Shaping a minibinder for an ABC transporter domain

The target is an ABC transporter domain-containing protein from Candidatus Marinimicrobia, and the sequence shown may be a single domain of it. Its binding site spans strands, helices and loops, with aromatic and aliphatic side chains accompanied by several charged ones.

Target sequence: MIFPKQNITYELSDFSLATPEFNLEKCVGIAVAGANGSGKTTWVKALAGLLKQGNPAKEAWFYVPQSMEQFFFAETLSEQLRHLFPDGFDSTKLQKIFSQFGLNTDKLEDYPLHWLSGGERRRVALACALYFEPKYLILDEPTIGLSPKEALVVIRLLDRLQEELSSLLVVTHAMDVIQGRSFVLGFEAGKIVYQNTVESLVNSPEMINQLCIRSDRAAR

Starting 67-residue minibinder: DIEKEIKFASKILREKGTREAFREAVDYLYDFFPDNDGDEDDEDRLIFVLQALYFAAARRRRRRRRR

This is the structural model for those sequences.
Amino acid sequence: MIFPKQNITYELSDFSLATPEFNLEKCVGIAVAGANGSGKTTWVKALAGLLKQGNPAKEAWFYVPQSMEQFFFAETLSEQLRHLFPDGFDSTKLQKIFSQFGLNTDKLEDYPLHWLSGGERRRVALACALYFEPKYLILDEPTIGLSPKEALVVIRLLDRLQEELSSLLVVTHAMDVIQGRSFVLGFEAGKIVYQNTVESLVNSPEMINQLCIRSDRAAR
Amino acid sequence: DIEKEIKFASKILREKGTREAFREAVDYLYDFFPDNDGDEDDEDRLIFVLQALYFAAARRRRRRRRR
């Protein structure tokens, strides 16, 4: 996979993003790490073709934002789904995806949205994205704000998705999420400052701190 | 009037469904957020909907080619 060169500036900001073109030959799981404001989200949005500037990848990446669950505002799940799928959807297909995410919504049509936790809403958003069967998927902070139990559910889903997709890219600061990936891109001040395997990163405590990665355990 | 512009971009995507049309729709919608004083959640919602429409259109084209 070729990752395009990016050179993005904003007239009203000191922020800039400057990254080289590079190739990862066989990388199915990529973690993207760095502090807030480091450029990691701008870079993945450019890759997916979601910015006015930048160079999109040749592959069609589906980007799932961190705050996607905040858009679930209807009274029932089915009403919300009609807003997300204005041309309609195959409810049998979607319920199969929901069950893979541990969402037992057999009565999808009448299920009140306010009965879903934040973690369950996160998983609904992920399931909606998978309905389109993307080969290349970007998830932005998919475990942020989740309880340890809910985060483990999502991490297990990511591990399975990584085997089924052509590539999975996860923006995260959580070491538990990073450890399930194959490769790490570290961002700082609009530049890639780390580009190596997860195994190499684990042995680099200075880089873990520099990228603001939460390295809070080795035992599970 | 943001809703009107989303409907227009959505119509183009349903009819063409090409990567070029998707890029044009993204550029078009960014003309409505010039000062970045808007809600970032609204931007992300618009992006998700545009992607959903783009991928749905791409799947319809693949189904037609299989006749």

The binder meets the target mainly through helices 2 and 3. Each mutant is made from the current lead, initially the starting design, and compared with it; substitutions always refer to the binder. All structures and outcomes here are computational predictions, and none has been checked by experiment.

The first mutant combines Arg14 to Leu with Arg59 to Glu and ranks about level with the start. In helix 1, position 14 loses its salt bridge to target Asp87. In helix 3, position 59 loses one to target Glu133 but also escapes the like charge of target Lys93. Neither bridge appears essential, and the lead is unchanged.

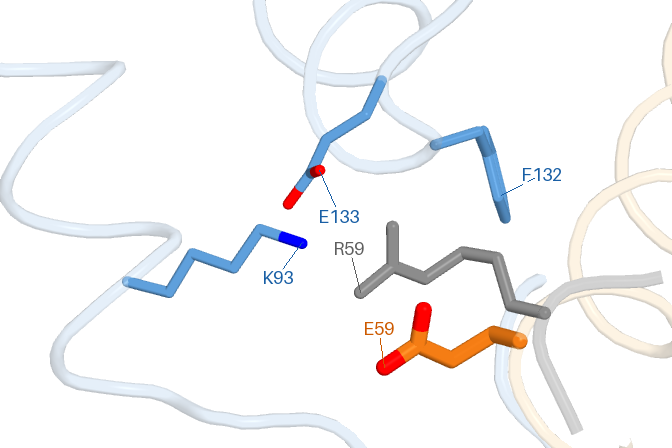
Arg59 to Glu, with the old side chain in gray, the new one in orange, and target Lys93, Phe132 and Glu133 in blue. Throughout, dashed lines are the polar contacts of just the one model drawn; only those that persist from model to model count as bonds in the text.

With Asp41 to Asn and Ala52 to Lys, predicted binding is weaker. Asn41 only grazes target Gln70, against which the aspartate rested. Lys52 keeps contact with target Phe132 and hydrogen bonds to the backbone of target Leu84, but binder Phe48 and Leu53 lose their respective contacts with target Leu84 and Pro86. A charge may fit poorly among these nonpolar groups, although either substitution could be responsible.

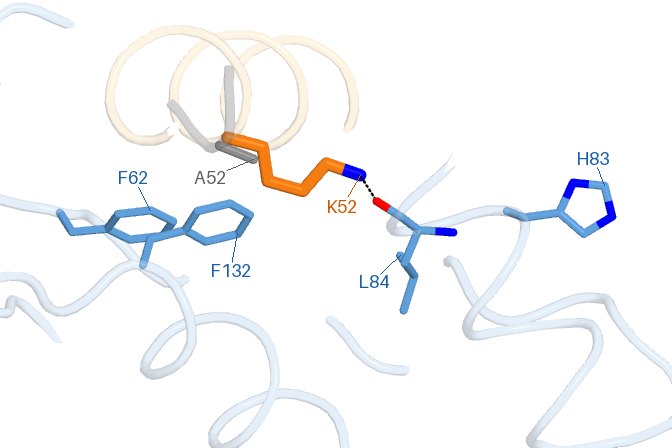
Ala52 to Lys beside target Phe62, His83, Leu84 and Phe132.

Phe48 to Asn with Gln51 to Arg is predicted to be severely damaging. In the current lead, Phe48 nestles among target Phe62, Leu84, Cys128 and Ala129, while Gln51 lies against target Leu50, Phe62 and Tyr63 and hydrogen bonds to the latter's backbone. The mutant cannot be placed reliably, so its contacts are unknown. Losing a buried ring while adding a bulky charge nearby is a plausible cause.

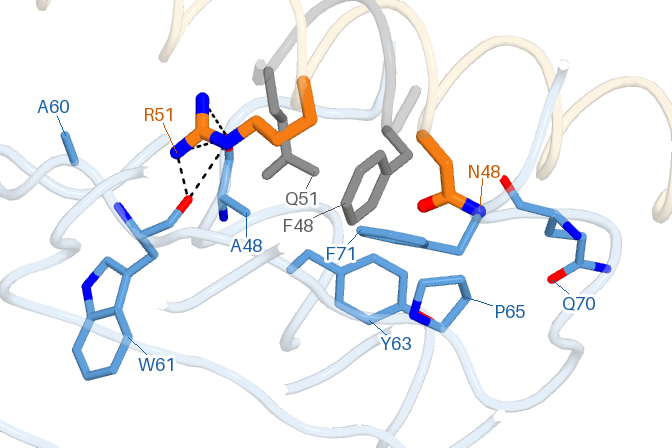
Phe48 to Asn and Gln51 to Arg, with target residues including Trp61, Tyr63 and Phe71.

Tyr30 to Glu with Arg45 to Met is predicted to be tolerated, without displacing the lead. Arg45 scarcely reaches target Phe73, whereas methionine settles against target Phe72, Phe73 and Leu84. In helix 2, position 30 shifts its hydrogen bond from the backbone of target Leu50 to that of Lys52, and salt bridges to target Lys45 and Lys52 disappear. Gains and losses may cancel.

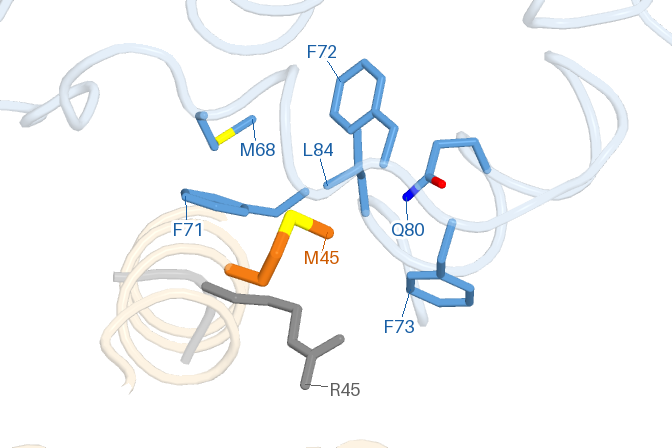
Arg45 to Met near target Phe71, Phe72, Phe73 and Leu84.

The mutant carrying Arg19 to Ile and Phe48 to Ala ranks lower. Isoleucine cannot reproduce the arginine's hydrogen bonds to the backbone of target Ala57 and Lys58. Ala48 touches target Phe71 but gives up the ring's contacts, probably leaving a hydrophobic pocket underfilled. The costs of the two substitutions cannot be separated.

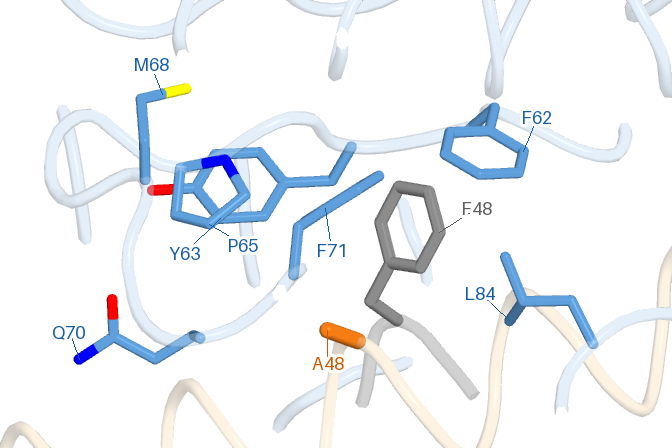
Phe48 to Ala amid target Phe62, Met68, Phe71 and Leu84.

For Arg45 to Tyr with Ala52 to Leu, the predicted effect is positive, and this mutant becomes the current lead. Tyr45 lies against target Phe71, Phe73 and Leu84, a patch that arginine hardly used. Leu52 trades alanine's contact with target Phe132 for target Phe62, Leu84 and Phe85. Both helix 3 substitutions plausibly help by covering nonpolar surface. The earlier Lys52 mutant suggests that extra length alone is insufficient here.

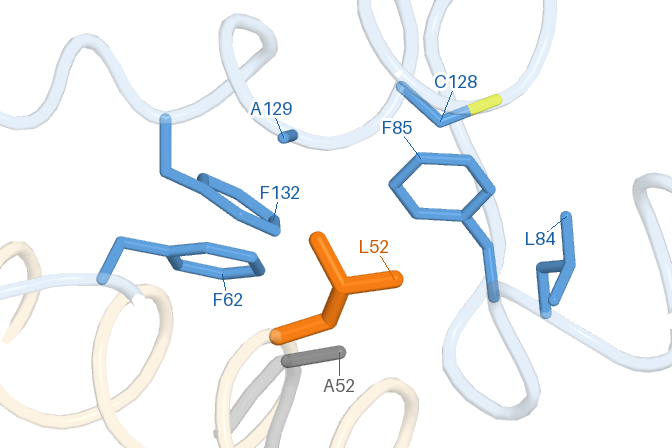
Ala52 to Leu among target Phe62, Leu84, Phe85 and Phe132.

Phe8 to Glu with Tyr30 to His leaves predicted binding about the same and is not retained. Position 8 has no lasting target contact in either form. Histidine preserves the hydrogen bond to the backbone of target Leu50 and the contact with target Lys52, which may be why the smaller ring suffices.

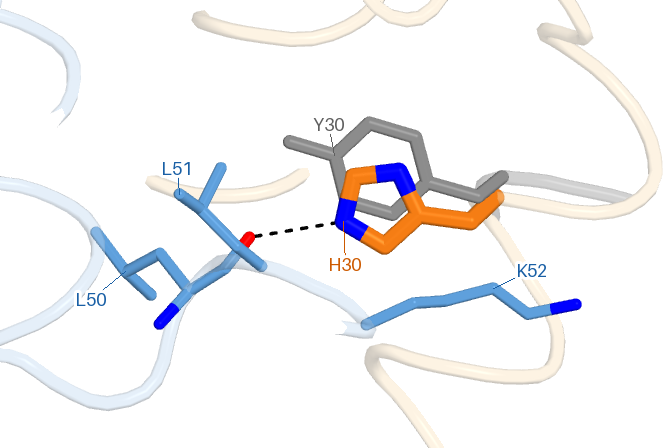
Tyr30 to His alongside target Leu50, Leu51 and Lys52.

Pairing Glu3 to Asp with Arg23 to Lys has a neutral predicted effect, so the lead stands. Either acid at position 3 just brushes target His83. Arg23 hydrogen bonds to the backbone of target Gly49 and Leu51, and lysine to that of target Leu51 and Lys52. This loop seems to accept either positively charged donor.

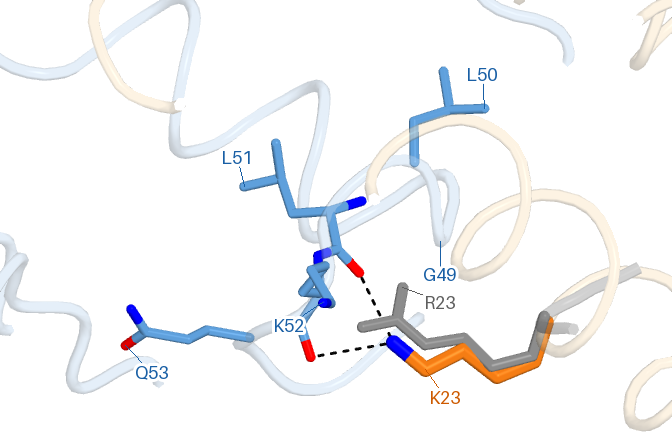
Arg23 to Lys beside the target stretch from Gly49 to Gln53.

Ala56 to Asp with Arg59 to Glu ranks alongside the current lead and is set aside. Asp56 still touches target Phe132 but sits near the like charge of target Asp87. Glu59 again sheds both the attraction to target Glu133 and the repulsion from target Lys93. Charge seems to matter little here, perhaps because water screens it.

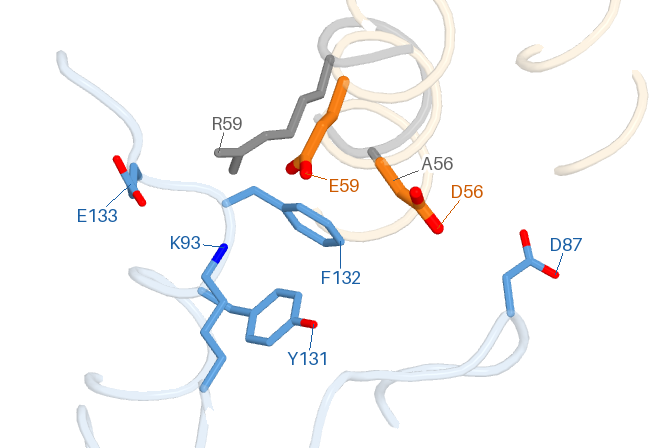
Ala56 to Asp and Arg59 to Glu, with target Asp87, Lys93, Phe132 and Glu133.

With Ala9 to Ile and Ser10 to Asn, predicted binding is stronger, and both pass into the current lead. Their own contacts do not explain this: position 9 has no stable target partner, and position 10 only skims target Asp87, before and after. Elsewhere, binder Phe22 gains contact with target Gly49 and binder Phe48 with target Ala125, while some other contacts lapse. Helix 1 may be subtly adjusting how the other helices sit.

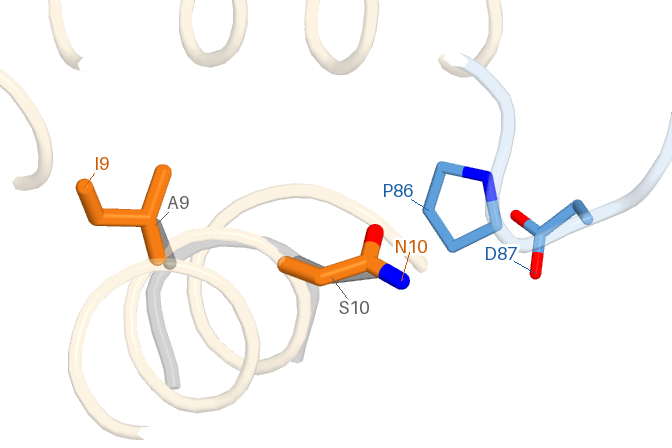
Ala9 to Ile and Ser10 to Asn, shown with target Pro86 and Asp87.

Asp27 to His together with Val49 to Gln has a negative predicted effect. His27 makes a new contact with target Lys52. Gln49 exchanges valine's nonpolar contact with target Leu84 for a hydrogen bond to the backbone of target His83, and binder Phe48 loses touch with target Ala125. The new interactions may not repay the lost hydrophobic packing.

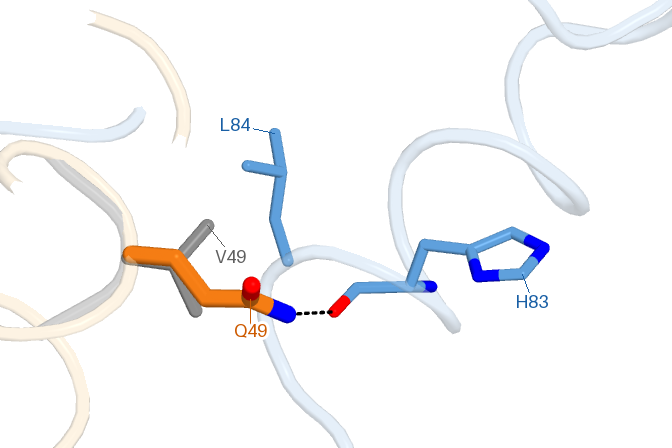
Val49 to Gln next to target His83 and Leu84.

Glu3 to Asp with Arg59 to Lys is predicted to be tolerated, and the lead stays as it is. Asp3 hydrogen bonds to target His83, which the glutamate simply leaned against. Lys59 forms a salt bridge with target Glu133 but, like arginine, remains close to target Lys93. These added polar interactions bring no evident benefit.

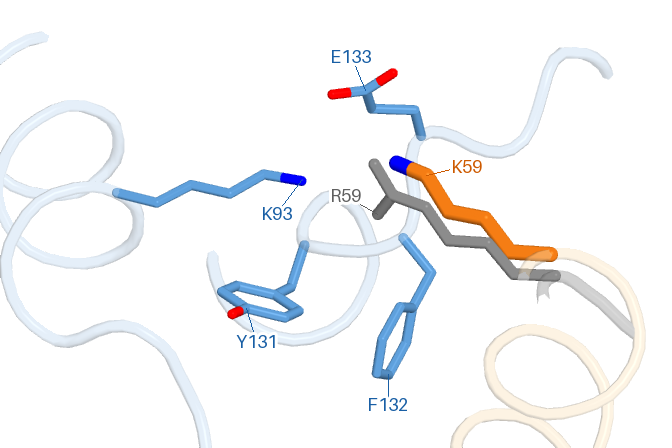
Arg59 to Lys near target Lys93, Tyr131, Phe132 and Glu133.

Combining Tyr30 to Glu with Asp35 to Ala lowers the ranking. Glu30 stays against target Lys52 and again bonds to its backbone instead of that of target Leu50, while binder Phe48 loses target Ala125. Position 35, in a binder loop, has no persistent target contact either way. Since Glu30 was tolerated earlier, Met45 may have offset its cost then, or the penalty may now arise from the altered loop or the different lead.

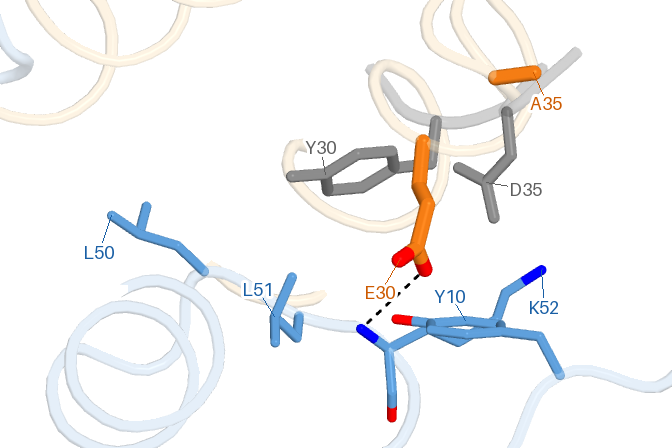
Tyr30 to Glu and Asp35 to Ala, with target Tyr10, Leu50, Leu51 and Lys52.

For Phe22 to Ala with Gln51 to Glu, predicted binding is far weaker. Alanine abandons the ring's contacts with target Gly49 and Leu50. Glu51 retains glutamine's contacts, including the backbone hydrogen bond to target Tyr63, but puts a charge in largely nonpolar surroundings. Salt bridges to target Lys45 and Lys52 also vanish. Both lost packing and the cost of burying a carboxylate could contribute.

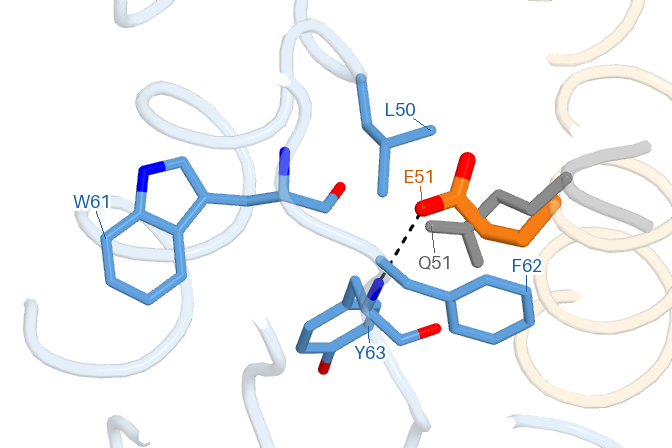
Gln51 to Glu beside target Leu50, Trp61, Phe62 and Tyr63.

The mutant with Asp44 to Trp and Phe55 to Val ranks much lower. Tryptophan spreads across target Lys45, Tyr63, Pro65 and Phe71 but cannot form aspartate's salt bridge with that lysine. Val55 still meets target Phe62 and Phe132, yet falls short of target Ala60 and Pro134. The larger footprint at position 44 apparently fails to make up for these losses, and its bulk may itself be a burden.

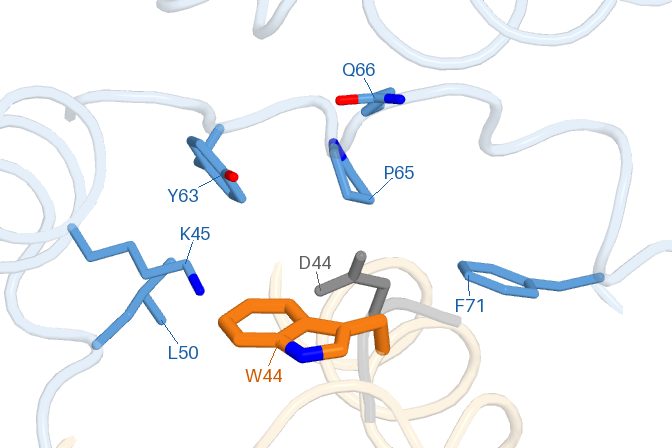
Asp44 to Trp among target Lys45, Tyr63, Pro65 and Phe71.

The best design overall carries Ala9 to Ile, Ser10 to Asn, Arg45 to Tyr and Ala52 to Leu. It ranks far higher than the start, and its interface is modelled with confidence.

Final sequence: DIEKEIKFINKILREKGTREAFREAVDYLYDFFPDNDGDEDDEDYLIFVLQLLYFAAARRRRRRRRR

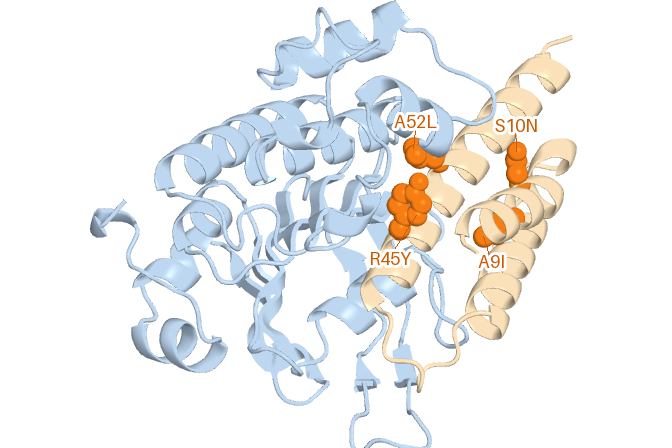
The final complex, with the target in pale blue, the binder in pale orange and the side chains that differ from the start as orange spheres.

The predictions favor a binder whose helix 3 presents a broad hydrophobic face. Phe48 and Phe55 supply large rings around target Phe62, Val49 and Leu52 add aliphatic cover for target Leu84, and Tyr45 meets target Phe71 and Phe73 while hydrogen bonding to target Gln80. Beside this face, the favored design keeps a neutral Gln51 at the backbone of target Tyr63, an acidic Asp44 at target Lys45 and an aromatic Phe22 on target Leu50. Ile9 with Asn10 is also favored, perhaps indirectly, whereas binder positions 3, 8, 14, 23, 56 and 59 accept the alternatives tried.

Because the substitutions come in pairs, these individual roles remain inferences. Taken together, the predictions argue against shrinking the binder's rings at 22, 48 and 55, putting charge at 51 or 52, making 49 polar, or replacing the acid at 44 with a bulky aromatic side chain.